Antibody Fv variants against a Flavobacteriaceae PARP-type domain-containing protein

Target sequence: METIQSPTETKAIKDHKCDFCLGKIEKGTKYIKSVHKYDDIYSWKTHKQCSEIVSKLKMYDLCDEGVTTDNFIETIKEEYSDLMSNNQNEIYESKDFVLPNFQGQLQFVLSHYGVS

Starting Fv: VH: EVKLHQSGAELVNPGASVKISCKAPGYSFTLAFIEWVKQRPGHGLEWIGEILPESGLTNYNEKFKDKATFTADTSSNTAYMQLSSLTSDDSAVYYCAKNTILYWGQGTTVTVSS VL: DIELTQSPSSMYASLGERVTITCKASQDIRFKLNWFQQKPGKSPKTLIYHADNLKDGVPSRFSGSGSGQDYSLIISSLEFEDMGIYYCLQFRNKPYTFGGGTKLELK

Predicted structure:
């Protein structure tokens, strides 16, 4: 893989899909874009906050082949589980608490580490 | 910068209880753990445990599970730690901290009289 | 519980000197380590979080490094206001645990 354009902040002229979290990058918001070549040229587009949490959680140091959508999602789920686990590695839920979907887990992790 | 404000110093009798507050005004209170830490002179720092204010989820260090009780009031952005059955070993400075001990309160000195 | 061993327990250093304080964990903590400074009569102040991230407002002469079980706090050029006690904290596993501290004094 070859990086043709290093990660840069840009403004979305339309809705995009974040390549880390698969969530929506809304038109008019700023996001991180890079351009790469493997067999073909492609772009990698992410929320600013998703790129920031990748750095804060040291995902590039923990992922041998770089950070993909799949290992980003796995790492966020593991982090959520670690934060929400007791001393016996069990996630305790109140009677009325339901485990959030991935986007809810991501928002908790982002908020916990001060990523806006 | 996040500012955590703790209640003032306490002078209490052995066997009594004390309740320490930790307020985080102007900040989202509900989506980060509040941690509690004990410091005695010459004994370093000890993690007492934590509370997640939104859900009331608590985790206690086994050493403190019969000593400390955590609560939180999301309407006032205030977390509380109650220490029960006080002895001289409980004389210490107690800190609250936030976001996996990234931000610290100013500390609350508890002195258990003899 | 994960034990953190700080070295040295105390040290003397001169102004302008490069100072290195180490924190060794009893097992791999995957970068989940913070560094704090505490001056007499004050609460701890976070210097470094997640092994090597400098907290906003902390002078750039402070840095962190390490991985696995072995982590370091580095002061590139010691200043008078850097005197105090330095602590590490692991937050990989609960209970979270602190190192025993390193007291840094001027020669």
């Amino acid at each position: 893989m070859e990086t043709i354009q290093s990660p840069t902040e840009t403004k979305a002229i339309k809705d995009h899909k974040c390549d880390f979290c698969l969530g929506k990058i809304e038109k008019g918001t700023k996001y991180i874009k890079s351009v790469h070549k493997y067999d073909d040229i492609y772009s990698w587009k992410t929320h600013k906050q998703c790129s920031e949490i990748v750095s804060k959680l040291k995902m590039y140091d923990l992922c041998d082949e770089g950070v993909t959508t799949d290992n980003f999602i796995e790492t966020i789920k593991e982090e959520y589980s670690d934060l929400m686990s007791n001393n016996q590695n069990e996630i305790y839920e109140s009677k009325d608490f339901v485990l959030p979907n991935f986007q809810g887990q991501l928002q908790f992790v982002l908020s916990h580490y001060g990523v806006s | 910068e996040v500012k955590l404000h703790q209640s003032g110093a306490e002078l209490v009798n052995p066997g009594a209880s004390v309740k320490i507050s930790c307020k985080a005004p102007g900040y989202s209170f509900t989506l980060a753990f509040i941690e509690w830490v004990k410091q005695r002179p010459g004994h370093g720092l000890e993690w007492i445990g934590e509370i997640l204010p939104e859900s009331g989820l608590t985790n206690y260090n086994e050493k403190f599970k019969d000593k400390a009780t955590f609560t939180a009031d999301t309407s006032s952005n205030t977390a509380y730690m109650q220490l029960s059955s006080l002895t001289s070993d409980d004389s210490a400075v107690y800190y609250c901290a936030k976001n996996t001990i990234l931000y610290w309160g100013q500390g609350t000195t508890v002195t258990v009289s003899s | 519980d994960i034990e953190l061993t700080q070295s040295p327990s105390s040290m003397y250093a001169s102004l302008g000197e490069r100072v290195t304080i180490t924190c060794k964990a009893s097992q791999d903590i995957r970068f989940k380590l913070n560094w704090f400074q505490q001056k007499p009569g004050k609460s701890p102040k976070t210097l470094i979080y997640h092994a090597d991230n400098l907290k906003d407002g902390v002078p750039s002469r402070f840095s962190g490094s390490g991985s696995g079980q072995d982590y370091s706090l580095i002061i590139s050029s010691l200043e008078f206001e850097d005197m105090g006690i330095y602590y590490c904290l692991q937050f990989r596993n609960k209970p979270y645990t602190f190192g025993g501290g390193t007291k840094l004094e001027l020669k």

The site combined helical target residues (Lys56, Leu57, Asp61, Leu62, Glu78, Glu79, Asp82 to Met84, Phe108, Ser111 to Tyr113) with loop residues (Lys58 and much of Ser85 to Phe97). At the start, the heavy chain lay against Met84, Phe108, His112 and the longer loop, while the light chain met most of the charged residues. Numbering is sequential along each chain, rather than by an antibody scheme.

All structures and binding outcomes here were computed, not measured. Each mutant was built on the working design, the best so far, and compared with it.

Mutant 1. Heavy-chain leucine 52, in CDR-H2, was changed to phenylalanine. Predicted affinity stayed about the same. The ring lay against target Met84 and Phe108 just as leucine had, so the extra bulk found no new partner. A few contacts elsewhere lapsed, and leucine was kept.

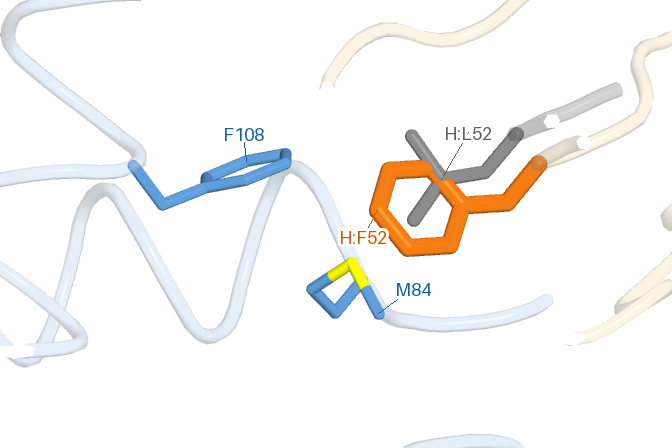
Heavy-chain leucine 52 to phenylalanine beside target Met84 and Phe108, with the old side chain gray, the new one orange and target residues blue. Here and below, any dashes link polar atoms that lie close in one sampled model; the discussion ignores those that don't recur across predictions.

Mutant 2. Two CDR-H3 swaps were combined: heavy-chain asparagine 99 to histidine and threonine 100 to serine. Modelled binding was essentially unaffected. His99 held the backbone hydrogen bond to target His112 but not the one to Ser111. Ser100 bonded to His112 as threonine had, consistent with their shared hydroxyl. Neither swap was adopted.

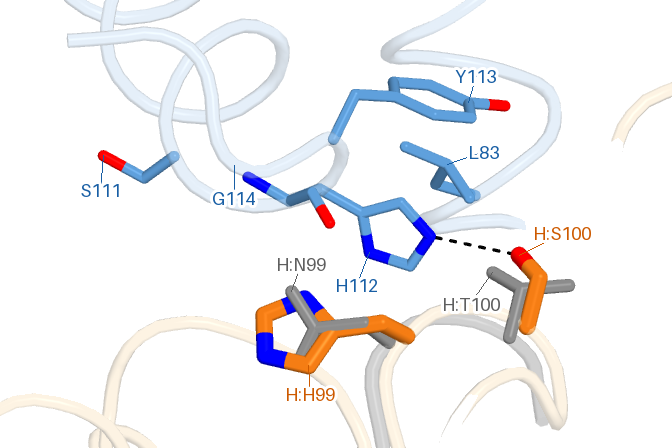
Heavy-chain asparagine 99 to histidine and threonine 100 to serine, with target Leu83 and Ser111 to Gly114.

Mutant 3. Heavy-chain serine 55, in CDR-H2, became phenylalanine. The predicted complex was about as tight as with the working design. Serine had made no lasting contact, whereas the ring reached target Phe97. This aromatic pairing was apparently not enough alone, and the working design stood.

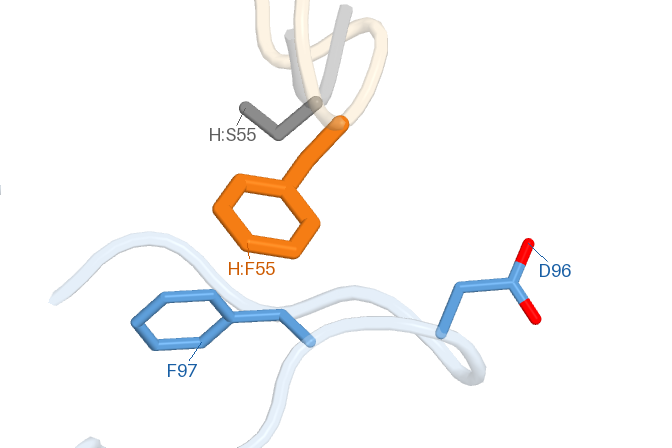
Heavy-chain serine 55 to phenylalanine, with target Asp96 and Phe97.

Mutant 4. Heavy-chain leucine 57, also in CDR-H2, became isoleucine. Predicted affinity held roughly level. Leucine had touched target Met84 and Tyr92, while isoleucine touched Tyr92 and Phe97. Trading one hydrophobic neighbour for another seemed an even exchange, and leucine stayed.

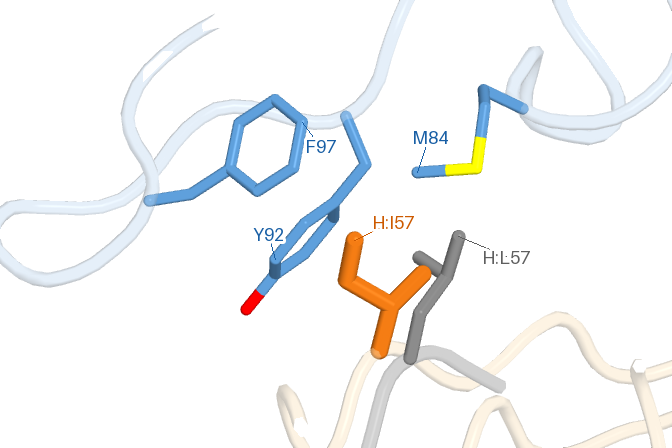
Heavy-chain leucine 57 to isoleucine, with target Met84, Tyr92 and Phe97.

Mutant 5. The swaps were heavy-chain asparagine 59 to aspartate, in CDR-H2, and heavy-chain asparagine 99 to serine. Computed binding suffered. Asp59 gave up a hydrogen bond to the target Ser85 backbone, bonded to Asn87 instead and touched Tyr92. Ser99 retained target His112 but lost the Ser111 backbone bond. His99 had lost that bond too without evident harm, so the new charge at 59 was a possible cause, though not an isolated one. Both swaps were dropped.

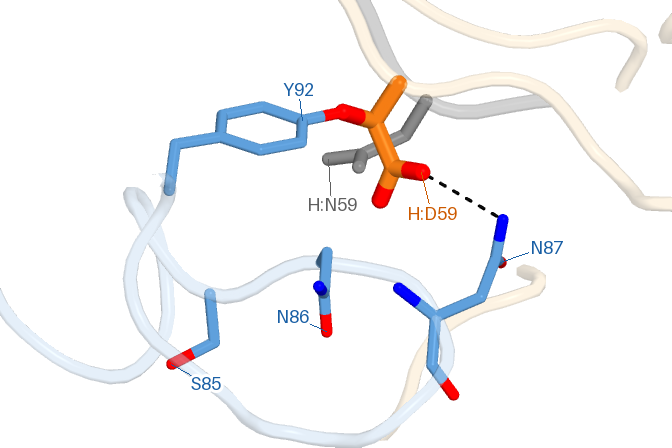
Heavy-chain asparagine 59 to aspartate, with target Ser85, Asn86, Asn87 and Tyr92.

Mutant 6. Heavy-chain serine 55 to phenylalanine was paired with heavy-chain threonine 100 to serine. The modelled complex was likely tighter than with the working design. Phe55 rested against target Asp96 and Phe97, and Ser100 preserved the hydrogen bond to His112. Target Tyr92 gained a contact with heavy-chain Phe33 and a hydrogen bond with heavy-chain Glu50, suggesting a better-seated target loop. Phe55 alone had been neutral, and Ser100 was never tried alone, so the gain was credited to the pair. This became the working design.

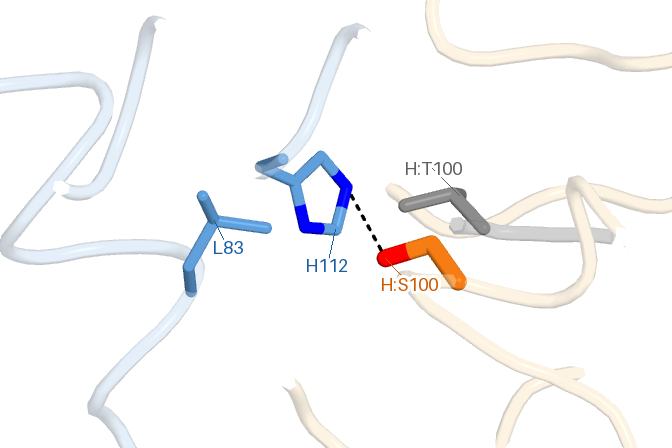
Heavy-chain threonine 100 to serine, with target Leu83 and His112.

Mutant 7. Heavy-chain phenylalanine 55 to asparagine came with light-chain arginine 30 to tyrosine, in CDR-L1. Predicted affinity went down. Asn55 only grazed target Phe97 and no longer met Asp96. Arg30 had brushed target Asp82, whereas Tyr30 found no consistent partner. Losing the ring at 55 or the positive charge near an acidic patch could each have mattered. Neither swap was retained.

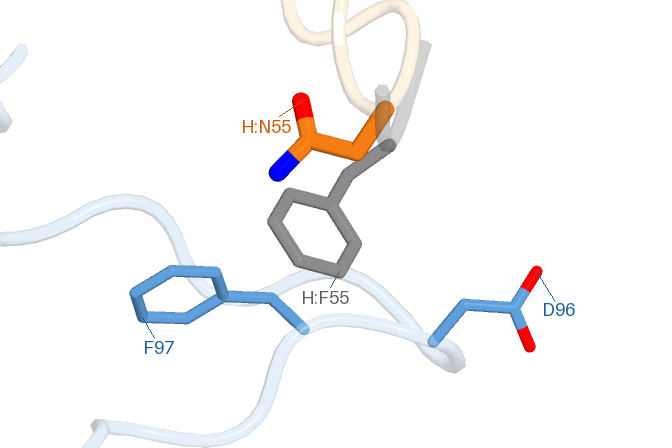
Heavy-chain phenylalanine 55 to asparagine, with target Asp96 and Phe97.

Mutant 8. Heavy-chain asparagine 59 became methionine, and light-chain proline 95, in CDR-L3, became glutamine. Modelled binding suffered badly. In the working design, Asn59 hydrogen-bonded to target Asn87 and Tyr92. Methionine, lacking the amide, only touched Asn86, and the backbone bond from heavy-chain Tyr60 to target Asn87 also vanished. Gln95 lost proline's faint contact with Asn87, and removing proline may have loosened CDR-L3. The pair was discarded.

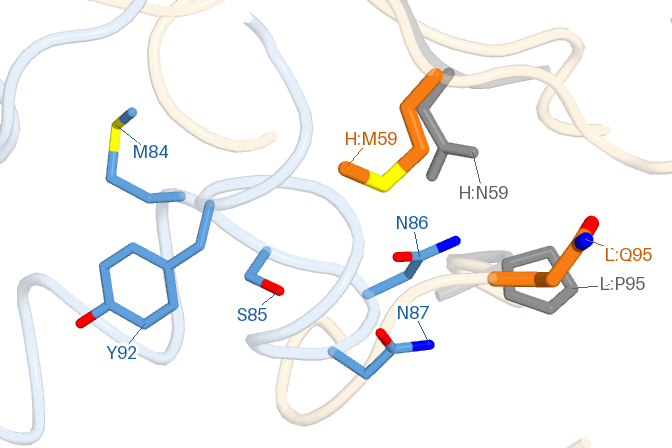
Heavy-chain asparagine 59 to methionine and light-chain proline 95 to glutamine, with target Met84 to Asn87 and Tyr92.

Mutant 9. Heavy-chain asparagine 59 to tryptophan was combined with light-chain tyrosine 49 to arginine, in the framework. The predicted complex was much looser than with the working design. Trp59 touched only target Asn86, and heavy-chain Phe33 and Glu50 lost hold of target Tyr92. Tyr49 had hydrogen-bonded to target Lys56 and leaned on Tyr113, whereas arginine put a positive charge beside that lysine. Lost hydrogen bonds and repulsion were both plausible causes, and neither swap went forward.

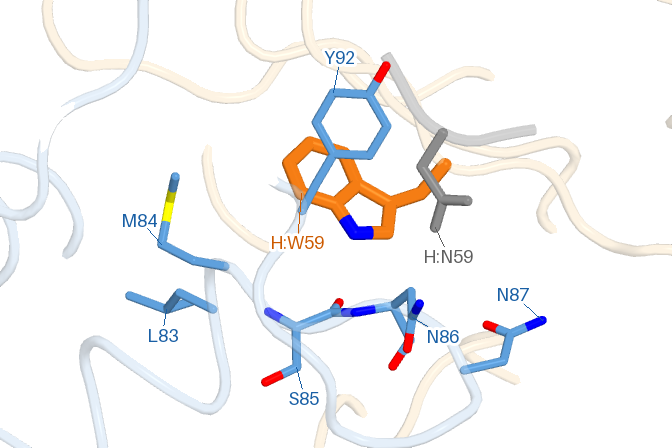
Heavy-chain asparagine 59 to tryptophan, with target Leu83 to Asn87 and Tyr92.

Mutant 10. Heavy-chain leucine 57 became glycine. Predicted affinity was little changed. Leucine had covered target Tyr92, Glu93, Ser94 and Phe97, while glycine scarcely reached Tyr92. The contacts did not explain this tolerance, but together with the isoleucine result it suggested that this side chain contributed little. Leucine remained.

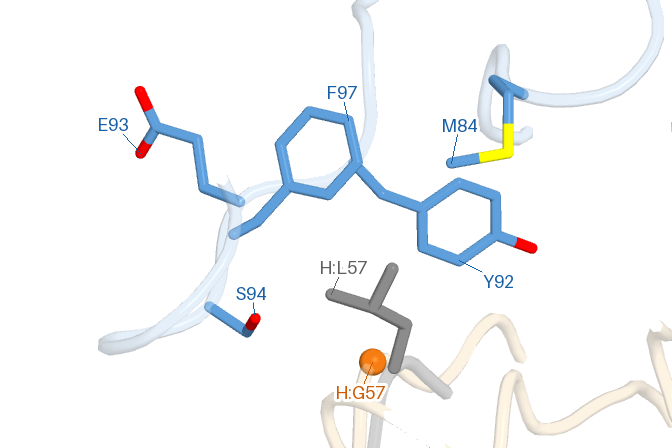
Heavy-chain leucine 57 to glycine, with target Met84, Tyr92, Glu93, Ser94 and Phe97.

Mutant 11. Light-chain arginine 30 became lysine, and light-chain asparagine 53, in CDR-L2, became tyrosine. Computed binding weakened. Lys30 kept the charge but lost the slight contact with target Asp82. Tyr53 still lay against target Lys56 but lacked asparagine's hydrogen bond to its backbone. That bond may have mattered, although the swaps were not separated and some heavy-chain contacts also lapsed. Both were set aside.

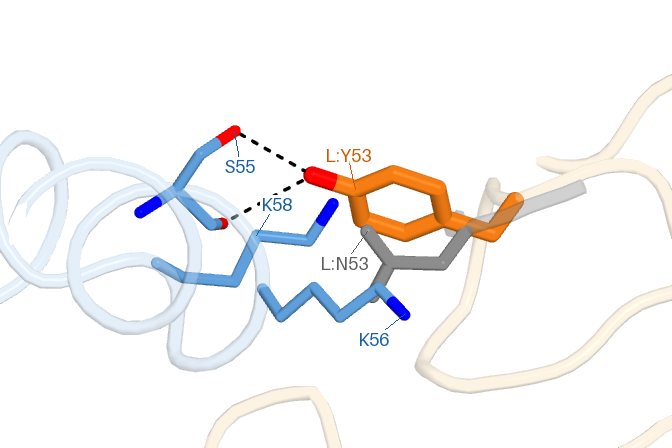
Light-chain asparagine 53 to tyrosine, with target Ser55, Lys56 and Lys58.

Mutant 12. Light-chain lysine 32, in CDR-L1, became methionine. The modelled complex was likely tighter than with the working design. Lysine had formed salt bridges with target Glu79 and Asp82, and methionine made uncharged contact with both. Light-chain Arg30 now bridged to Glu79 and touched Leu62 and Glu78. Methionine may have spared the cost of stripping water from a lysine while letting the arginine pair with the acids. This became the working design.

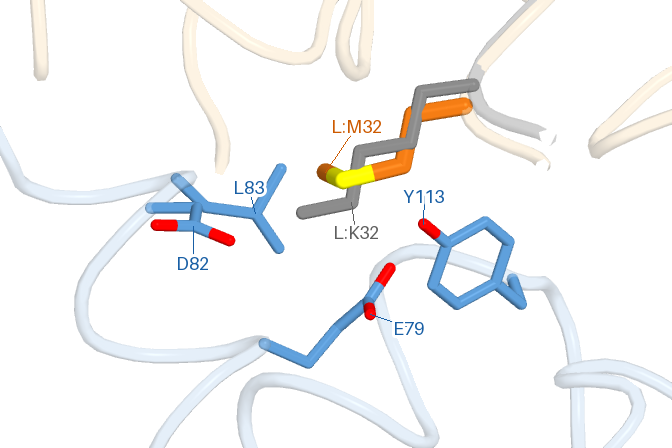
Light-chain lysine 32 to methionine, with target Glu79, Asp82, Leu83 and Tyr113.

Mutant 13. The swaps were heavy-chain phenylalanine 33 to tryptophan, in CDR-H1, and heavy-chain serine 100 to leucine. Predicted affinity fell steeply. Trp33 kept target Met84 and hydrogen-bonded to the Leu83 backbone and His112, but lost Tyr92 and Phe108. Leu100 exchanged serine's bond to His112 for contact with target Leu83 and Tyr113. Heavy-chain Glu50 and Asn59 also lost contacts with target Tyr92, suggesting that added bulk had disturbed the fit. Neither swap was kept.

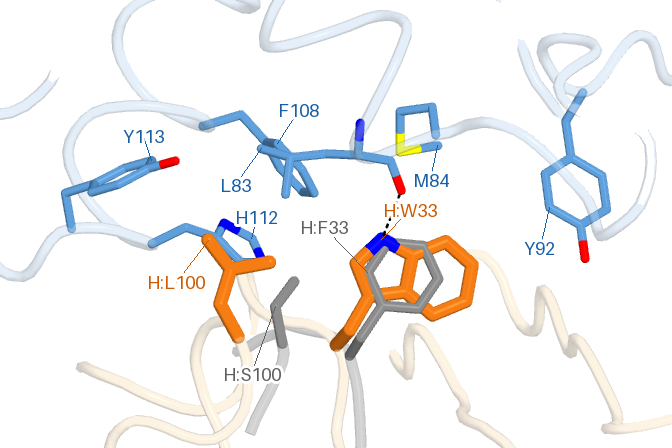
Heavy-chain phenylalanine 33 to tryptophan and serine 100 to leucine, with target Leu83, Met84, Tyr92, Phe108, His112 and Tyr113.

Mutant 14. Heavy-chain leucine 52 became tyrosine, and light-chain lysine 94, in CDR-L3, became isoleucine. Modelled binding deteriorated sharply. No reliable bound arrangement emerged, so new contacts could not be read. Leu52 had touched target Met84, while Lys94 had hydrogen-bonded to Tyr92 and the backbones of Leu83 and Ser85, which an isoleucine side chain cannot do. Since phenylalanine had been tolerated at 52, the lysine swap was the likelier cause, though tyrosine's hydroxyl was not ruled out. The pair was rejected.

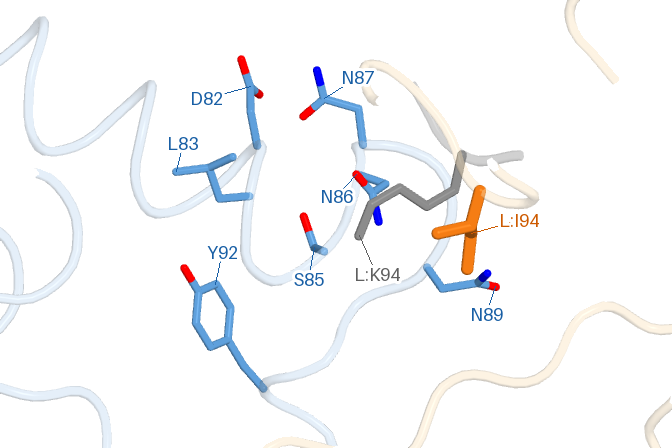
Light-chain lysine 94 to isoleucine, with target Asp82, Leu83, Ser85, Asn86, Asn87, Asn89 and Tyr92.

Mutant 15. Light-chain phenylalanine 31, in CDR-L1, became histidine. The predicted complex was looser than with the working design. Phenylalanine had spanned target Lys58, Asp61 and Leu62, but histidine reached only Lys58. Light-chain Arg30 also lost target Leu62, and light-chain Met32 lost Glu79. The smaller, more polar ring probably covered this patch less well, and phenylalanine stayed.

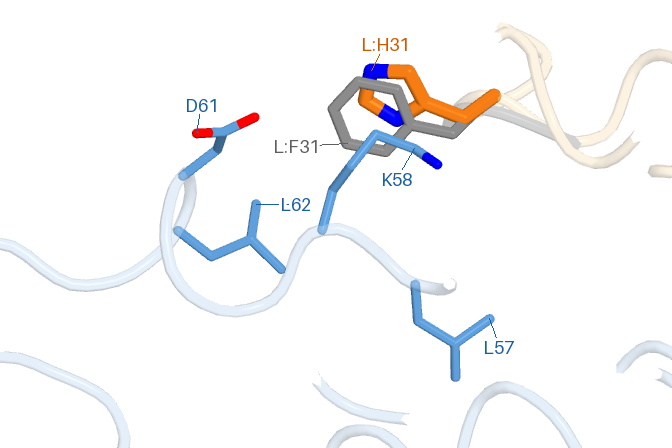
Light-chain phenylalanine 31 to histidine, with target Leu57, Lys58, Asp61 and Leu62.

The best design overall was mutant 12, carrying heavy-chain serine 55 to phenylalanine, heavy-chain threonine 100 to serine and light-chain lysine 32 to methionine. It was predicted to bind far better than the starting Fv, with a confidently modelled interface.

Final Fv: VH: EVKLHQSGAELVNPGASVKISCKAPGYSFTLAFIEWVKQRPGHGLEWIGEILPEFGLTNYNEKFKDKATFTADTSSNTAYMQLSSLTSDDSAVYYCAKNSILYWGQGTTVTVSS VL: DIELTQSPSSMYASLGERVTITCKASQDIRFMLNWFQQKPGKSPKTLIYHADNLKDGVPSRFSGSGSGQDYSLIISSLEFEDMGIYYCLQFRNKPYTFGGGTKLELK

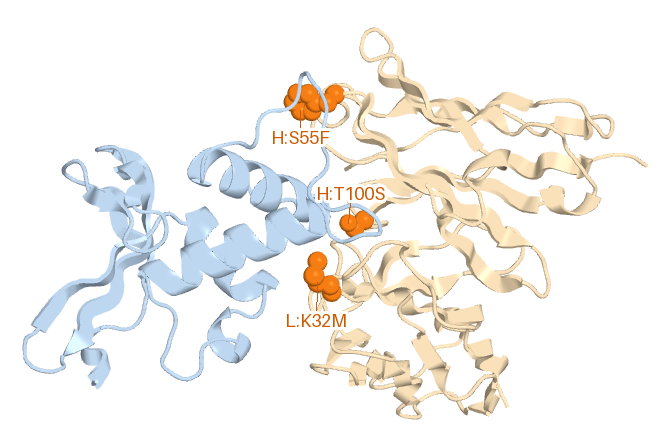
The whole final complex, with the target pale blue, the Fv pale orange and side chains that differ from the start as orange spheres.

On the heavy chain, the predictions favored Phe33 against target Met84, Tyr92 and Phe108, with Glu50 and the small neutral amide of Asn59 hydrogen-bonding to the target's Asn87 to Tyr92 loop. They favored an aromatic ring at 55, over target Phe97, together with a small hydroxyl at 100, beside target His112. Heavy-chain 57 was permissive, and 52 accepted leucine or phenylalanine.

On the light chain, they favored a hydrophobic ring at 31 against target Leu62, and neutral methionine at 32 with Arg30 facing the acidic Glu78, Glu79 and Asp82. They also favored retaining hydrogen-bonding side chains: Tyr49 and Asn53 at target Lys56, and Lys94 at the Leu83 and Ser85 backbone.

The predictions disfavored histidine at light-chain 31. On the weaker evidence of paired swaps, they also argued against charge or bulk at heavy-chain 59, larger side chains at heavy-chain 33 and 100, a positive charge beside target Lys56, and a nonpolar residue at light-chain 94.